A nanobody against peptidase inhibitor I9

The target is peptidase inhibitor I9 from Candidatus Methanoperedens nitroreducens, possibly a single domain of the full protein. The site is mostly strands and their adjoining loops, with hydrophobic side chains set among charged ones.

Target sequence: MSKITEELSKKIEEAERIDPNQKIPVIVTFDPDLDISAIERAGLHIRNKFPEINAVSGTVTASAAKRISEIKGVKIIEYDSRVYAL

Starting nanobody: QVQLVESGGGLVQAGGSLRLSCAASGFSSVFPFMAWYRQAPGKEREWVAAILKSESTTKYADSVKGRFTISRDNAKNTVYLQMNSLKPEDTAVYYCYVQDDNKYWGQGTQVTVSA

A model of the two together, with the target as the first chain:
Amino acid sequence: MSKITEELSKKIEEAERIDPNQKIPVIVTFDPDLDISAIERAGLHIRNKFPEINAVSGTVTASAAKRISEIKGVKIIEYDSRVYAL
Amino acid sequence: QVQLVESGGGLVQAGGSLRLSCAASGFSSVFPFMAWYRQAPGKEREWVAAILKSESTTKYADSVKGRFTISRDNAKNTVYLQMNSLKPEDTAVYYCYVQDDNKYWGQGTQVTVSA
Repeated sequence: MSKITEELSKKIEEAERIDPNQKIPVIVTFDPDLDISAIERAGLHIRNKFPEINAVSGTVTASAAKRISEIKGVKIIEYDSRVYAL
Repeated sequence: QVQLVESGGGLVQAGGSLRLSCAASGFSSVFPFMAWYRQAPGKEREWVAAILKSESTTKYADSVKGRFTISRDNAKNTVYLQMNSLKPEDTAVYYCYVQDDNKYWGQGTQVTVSA
């Protein structure tokens, strides 16, 4: 199963074509043993931490999202849309 | 401003079930993190369950795993806690918690489980 969700994959592809430096908002979920600094070094600019569920939110470039997905211990990377129209 | 309103608490016999709801109002964005905490008399507040925006990423405290189910409805900005097989030790005030860049707590709803 891909660690990158379908919605995020679309955002990554769009960024690669239009602006590879574009920052994409994401939520990364990881194994309890994984040091968050490894995710940060791979290119996540951390915004919020959710230790109860072993997750962090922040922003990445398309290339950083791919690097993070390759880290052993990263479980899922999701798109973090902050606006929801009802 | 953002308001969190819990409902669904009450008195129930051991082995019974309750469903808690918490609706966020005054807010139009979807929170990345929603959770339930509880505080029993004379104890510190403890985390019970959490759920991420995707609705499929959840985690539970060991004491409730298999008995409680957290869910959310992002269109309604509402988080739920289905509590089954309730035990007297589940008696507590249950608090809704949501977080983005800010942290928001509900006022709490009492759950009392009689033997």

Numbering runs sequentially along each chain, not by an antibody scheme. At the start, the binder's CDR1 lies against target F50, CDR2 covers I53 and reaches E78, CDR3 meets R47, N48 and F50, and the framework touches E52. Every structure here is predicted, and every binding outcome is computed from those models rather than measured. Edited residues always belong to the binder.

Trial 1 makes S29T, A50S and L52E. S29 grazes target V83 and Y84, A50 rests on I53, and L52 on I53 and A55. For the binder carrying these edits, predicted association is strongly disfavored relative to the start. No reliable pose emerges, but putting a charge and a hydroxyl against a hydrophobic patch is a plausible cause.

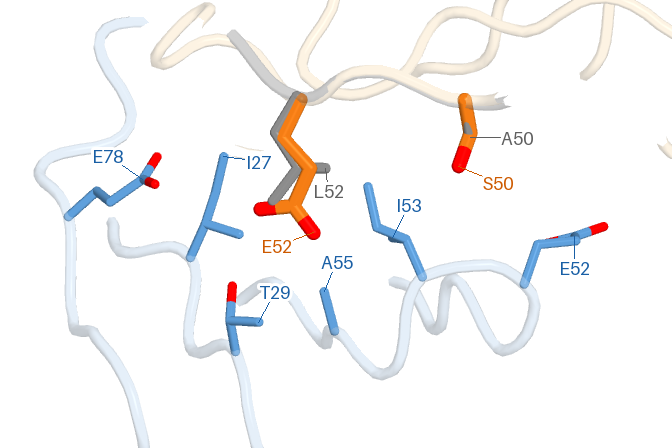
L52E and A50S are laid onto the earlier pose, with old side chains gray, new ones orange, and target residues including I53 and A55 blue. Only one of the repeated predictions is pictured each time, with dashes for its possible hydrogen bonds; the text follows the consensus of the predictions, so the two can differ.

Trial 2 makes V30P, S54E and T57V. V30 brushes target S81 and R82, S54 and T57 hydrogen-bond to E78, and T57 also touches I53. Relative to the running best, the edits strengthen the predicted association and are carried forward. P30 skims target V83, E54 lies against E78 and bonds to it through its own backbone, and V57 keeps I53. Valine may suit that hydrophobic neighbor and proline may steady the loop, though their shares cannot be separated.

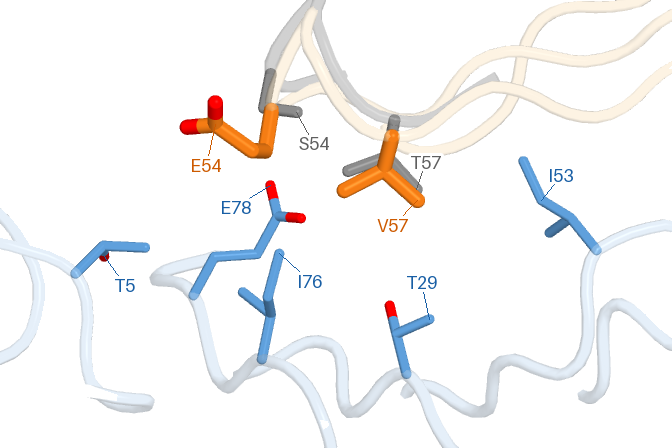
T57V and S54E are shown with target T29, I53 and E78.

Trial 3 makes L52S and E54M, where L52 covers target I53 and A55 and E54 holds E78. All told, this variant is predicted to bind much more weakly. S52 hardly reaches I53, M54 hardly reaches E78, and binder A50, K53 and K59 lose contacts too. Serine probably leaves the hydrophobic patch underfilled, loosening CDR2.

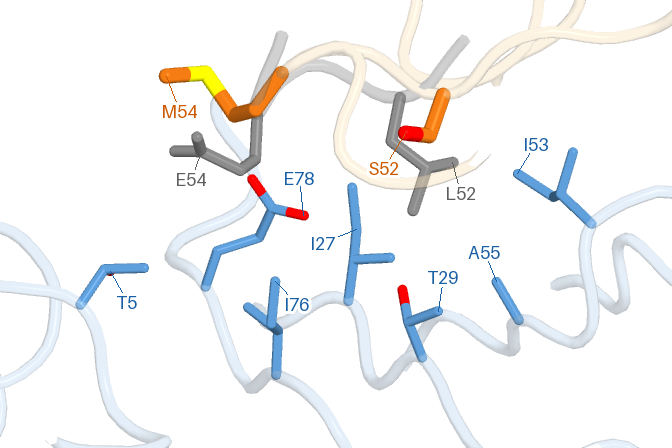
L52S and E54M appear beside target I53, A55 and E78.

Trial 4 makes S28W and E54L. S28 hydrogen-bonds to the backbone of target R82 and Y84 and leans on Y84, while E54 engages E78. The computed effect on binding is about neutral, so the running best stays. W28 only brushes target Y84 and A85, L54 preserves the backbone bond and packing with E78, and L52 gains I27. This suggests that position 54 does not need its charge.

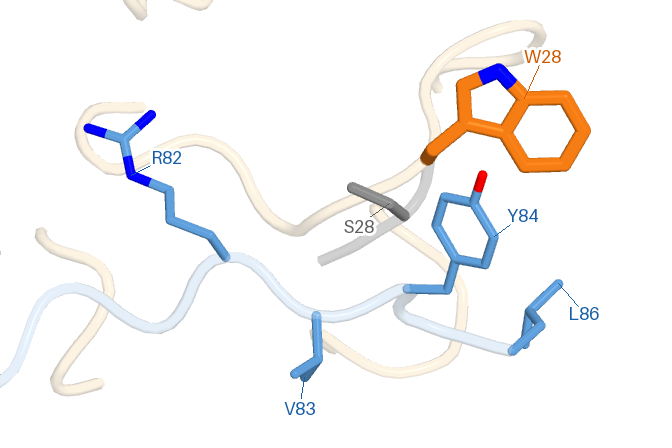
S28W is shown with target R82, V83 and Y84.

Trial 5 makes L52W and D101N. L52 sits on target I53 and A55, and D101 forms a salt bridge with R47 and a hydrogen bond with N48. When these edits enter the running best, predicted binding declines sharply. The binder cannot be placed with confidence; an oversized ring, the loss of a charge pair, or both could be responsible.

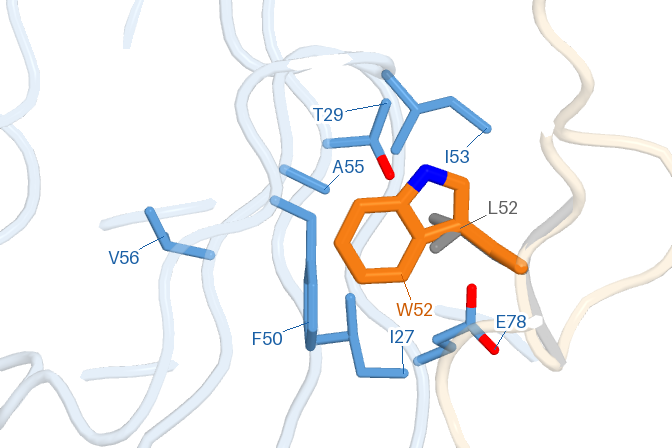
L52W is overlaid on the earlier pose near target I27, I53 and A55.

Trial 6 makes F33Y and L52V. F33 contacts target F50, E52 and I53, and L52 contacts I53 and A55. For the binder carrying this pair, modelled association is heavily disfavored. Y33 keeps target F50 and I53 but loses E52, V52 meets I27 and I53, and binder E54 comes close to the like charge of target E78. A shorter side chain at 52 or the added hydroxyl may reseat the loops unfavorably.

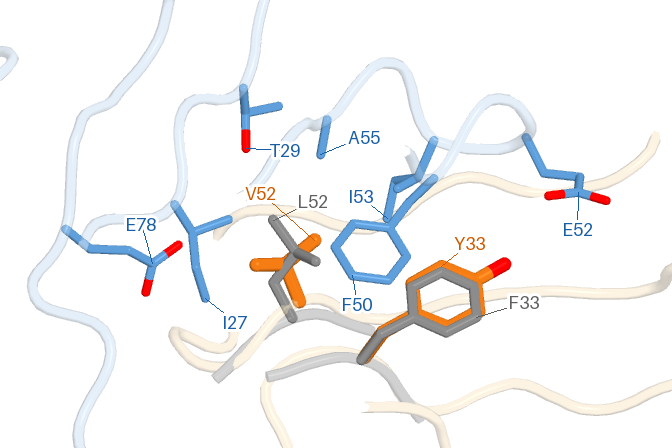
L52V and F33Y are drawn with target I27, F50, E52 and I53.

Trial 7 makes G26E and F27S. G26 shares a backbone hydrogen bond with target L86, and F27 lies against V83. Relative to the running best, the pair strengthens the computed association and is kept. E26 forms a salt bridge with target R82, and S27 has no lasting contact. Binder F31 and P32 settle against R82, K53 switches its salt bridge from D80 to E7, and S28 loses contacts with Y84. Gathering CDR1 around the arginine seems to outweigh the losses.

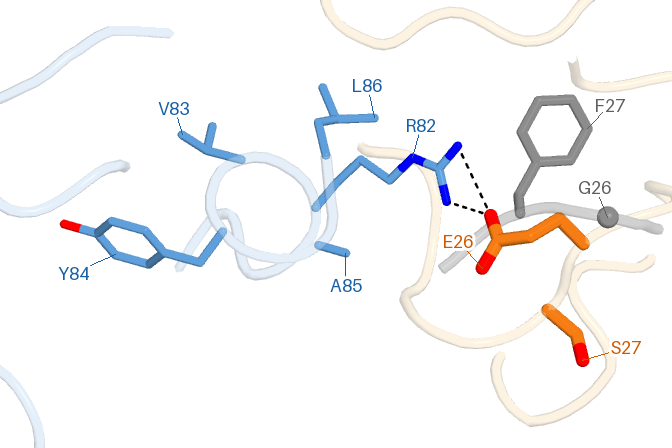
G26E and F27S are shown with target R82, V83 and L86.

Trial 8 makes S28N, S29F and P30L. S29 rests on target R82, while S28 grazes R82 and A85 and P30 grazes S81 and R82. All told, the variant is expected to bind more weakly. N28 remains peripheral, F29 stays on R82, and L30 gains target V83 and Y84, but binder F31 and P32 come off R82. The bulkier loop may sacrifice its fit around the arginine.

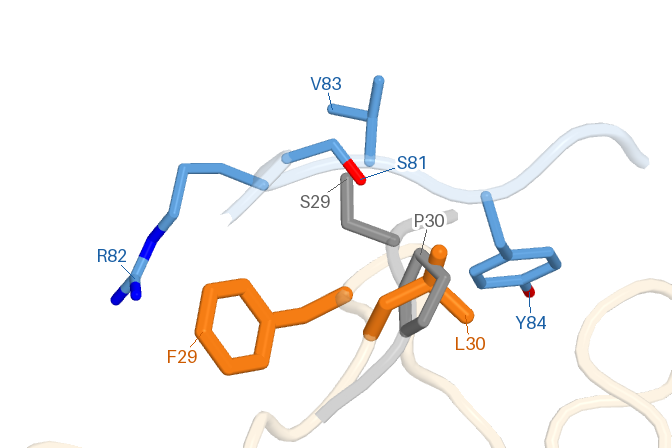
S29F and P30L appear near target R82, V83 and Y84, with the old binder laid onto the new pose.

Trial 9 makes L52W and V57L. L52 now touches target I27, I53 and A55, and V57 touches I53. The predicted effect on binding is strongly negative. There is no trustworthy pose to inspect, but both edits add bulk beside I53, so crowding is a reasonable guess.

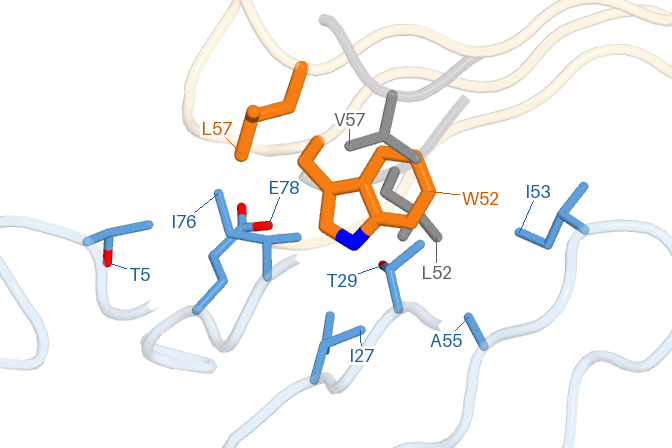
L52W and V57L are drawn with target I27, I53 and A55.

Trial 10 makes F33M and S56T. F33 lies against target F50, E52 and I53, whereas S56 has no stable partner. When these are introduced, predicted binding improves, and both are carried forward. M33 retains only F50 and T56 remains free, but binder S29 gains hydrogen bonds to target R82 and the V83 backbone, along with packing against V83. Flexible methionine may let CDR1 settle better, although neither edit is tested alone.

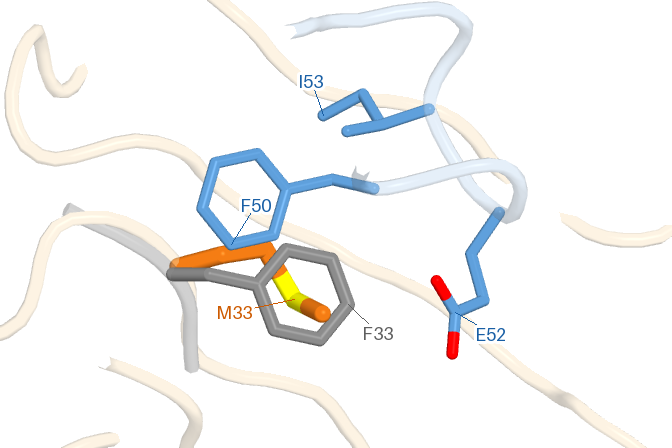
F33M is shown with target F50, E52 and I53.

Trial 11 makes S27K, P30Y and Q99Y. S27 makes no persistent contact, P30 skims target S81 and R82, and Q99 bonds to the K49 backbone while resting on F50. For the binder carrying these edits, computed association is strongly disfavored. The pose is unresolved. Tyrosine may not fit in place of glutamine, or the CDR1 edits may disturb that loop.

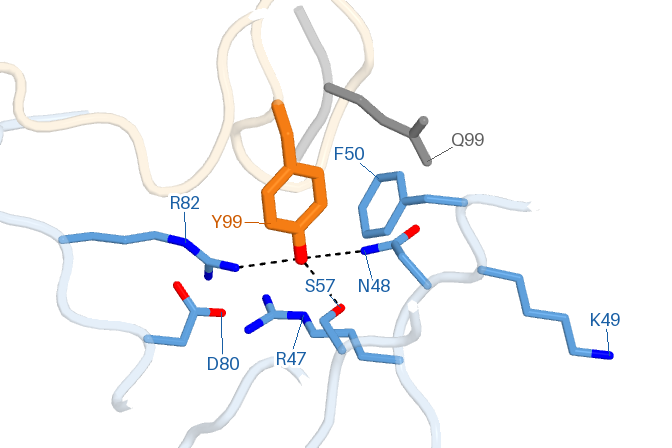
Q99Y appears beside target N48, K49 and F50.

Trial 12 makes S29I and Q99G. S29 hydrogen-bonds and packs with target R82 and V83, and Q99 engages K49 and F50. Relative to the running best, the pair greatly weakens the predicted association. I29 keeps only packing against R82, G99 scarcely reaches F50, and binder P32 and L52 lose contacts. Both edits remove side chains that bond to the target's backbone, which probably contributes.

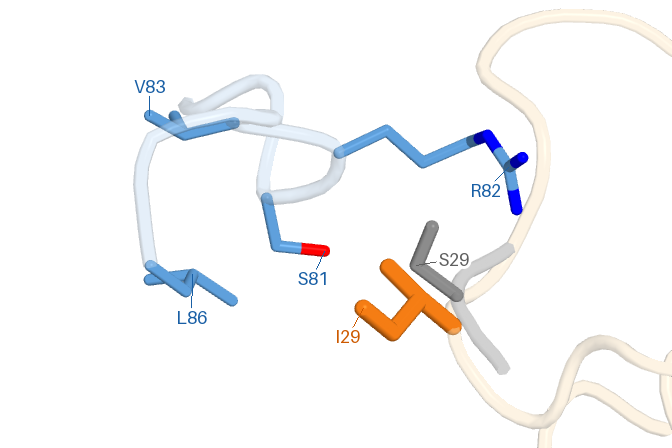
S29I is drawn with target S81, R82 and V83.

Trial 13 makes P30V and Q99K. P30 lightly touches target S81 and R82, and Q99 holds K49 and F50. All told, the variant is modelled to bind far more weakly. K99 reproduces glutamine's contacts and V30 grazes R82, yet binder S29 loses its hydrogen bonds to R82 and V83. Proline may have been positioning that serine, and a positive charge near target K49 could also cost something.

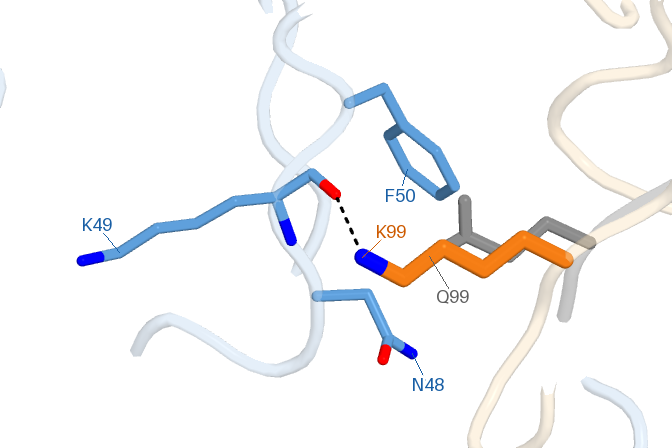
Q99K is shown with target N48, K49 and F50.

Trial 14 makes L52N and V57F. L52 contacts target I27, I53, A55 and E78, while V57 now just brushes T29, I53, I76 and E78. The expected effect on binding is strongly negative. N52 hydrogen-bonds to target E78, F57 reaches T29 and K75, and binder S29 loses contacts with R82 and V83. The new interactions apparently cannot replace leucine's hydrophobic fit.

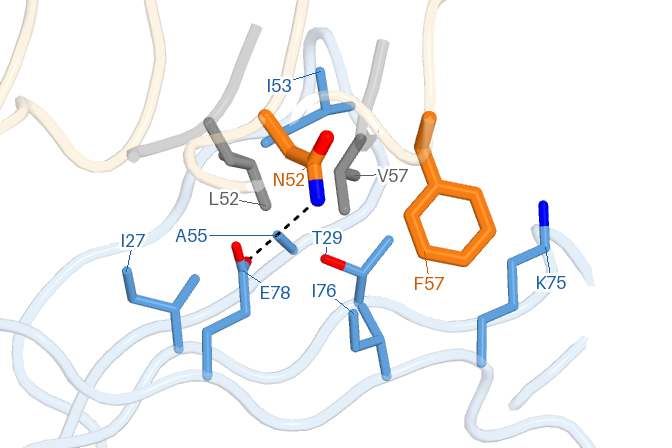
L52N and V57F appear with target T29, I53, K75 and E78.

Trial 15 makes P30V, M33L and E54S. P30 skims target S81 and R82, M33 rests on F50, and E54 holds E78. When these are introduced, computed binding declines steeply. V30 gains a backbone bond to target V83 and packing with V83 and Y84, and L33 adds I53. However, S54 nearly lets go of E78 and binder S29 loses R82, which seems to matter more.

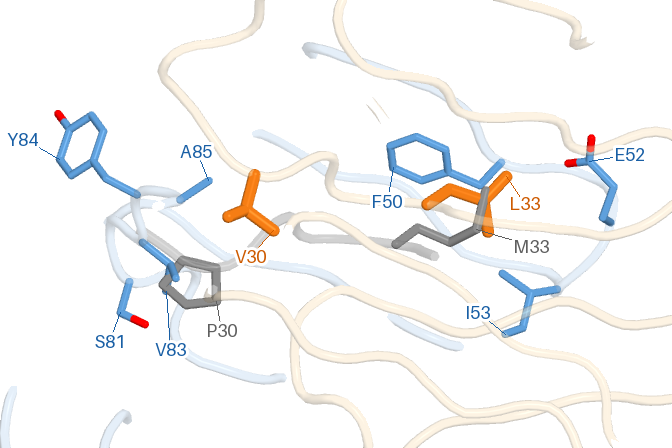
M33L and P30V are drawn with target F50, I53, V83 and Y84.

Trial 16 makes S29Y and L52Y. S29 bonds to target R82 and V83, and L52 covers I27, I53, A55 and E78. For the binder carrying both tyrosines, predicted association is heavily disfavored. No dependable pose results; the rings may be too large for either position.

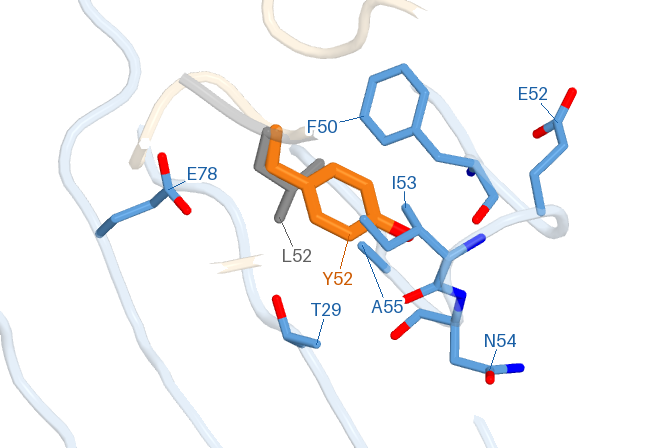
L52Y is overlaid on the earlier pose near target I53, A55 and E78.

Trial 17 makes T58D and K59N. T58 grazes target I53, while K59 lies against I53 and hydrogen-bonds to N54 and the E52 backbone. Relative to the running best, the pair greatly weakens the modelled association. D58 still grazes I53, and N59 keeps E52 and I53 but loses N54; binder S29, L52 and D100 also shed contacts. Making the binder more negative near target E52 is a likely penalty.

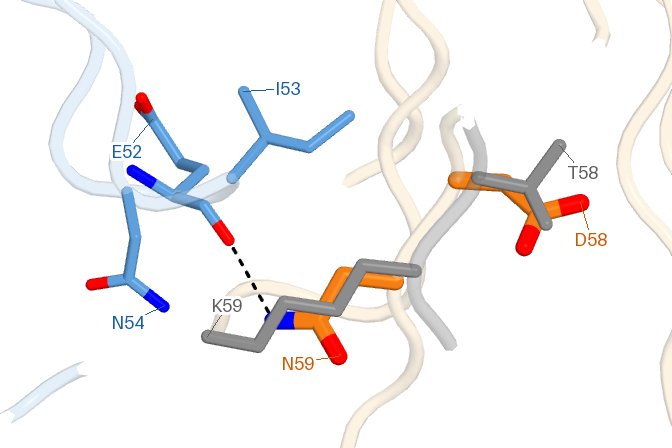
K59N and T58D are shown with target E52, I53 and N54.

The overall best is the design from trial 10, predicted to bind far better than the start. It carries G26E, F27S, V30P, F33M, S54E, S56T and T57V.

Final nanobody: QVQLVESGGGLVQAGGSLRLSCAASESSSPFPMMAWYRQAPGKEREWVAAILKEETVTKYADSVKGRFTISRDNAKNTVYLQMNSLKPEDTAVYYCYVQDDNKYWGQGTQVTVSA

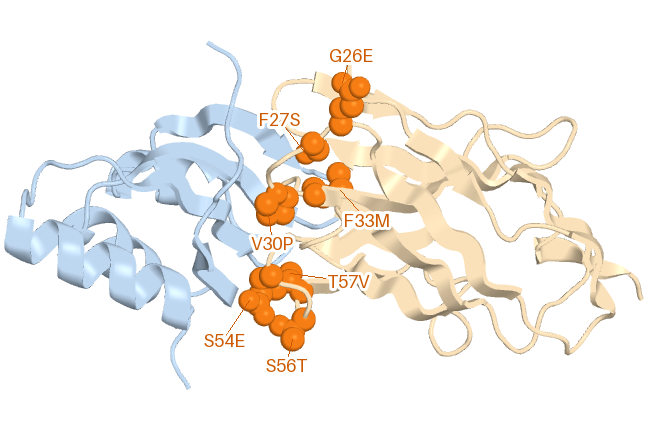
The whole final complex shows the target in pale blue and the binder in pale orange, with side chains that differ from the start as orange spheres.

Because the edits always come in groups, lessons about single positions are inferences. The predictions most consistently favor leucine at binder position 52, a medium-sized hydrophobic side chain over target I27, I53 and A55. Every variant with a smaller, polar, charged or aromatic residue there fares much worse. Nearby, they favor valine at 57 and a residue at 54 that preserves packing and a backbone bond with target E78, as glutamate and leucine both do.

In CDR1, the predictions favor a loop gathered around target R82, with an acid at 26, a small hydrogen-bonding serine at 29, proline at 30, and F31 and P32 against the arginine. Target F50 is best served by binder M33 and a neutral, polar Q99 that also bonds to the K49 backbone. Binder Y37, W47 and a positive K59 meet target E52, while the acids D100 and D101 pair with target R82 and R47, respectively. The models disfavor added bulk at 29, 30 and 57, a shift toward negative charge at 58 and 59, and new contacts gained at the expense of the hold on target I53 or R82.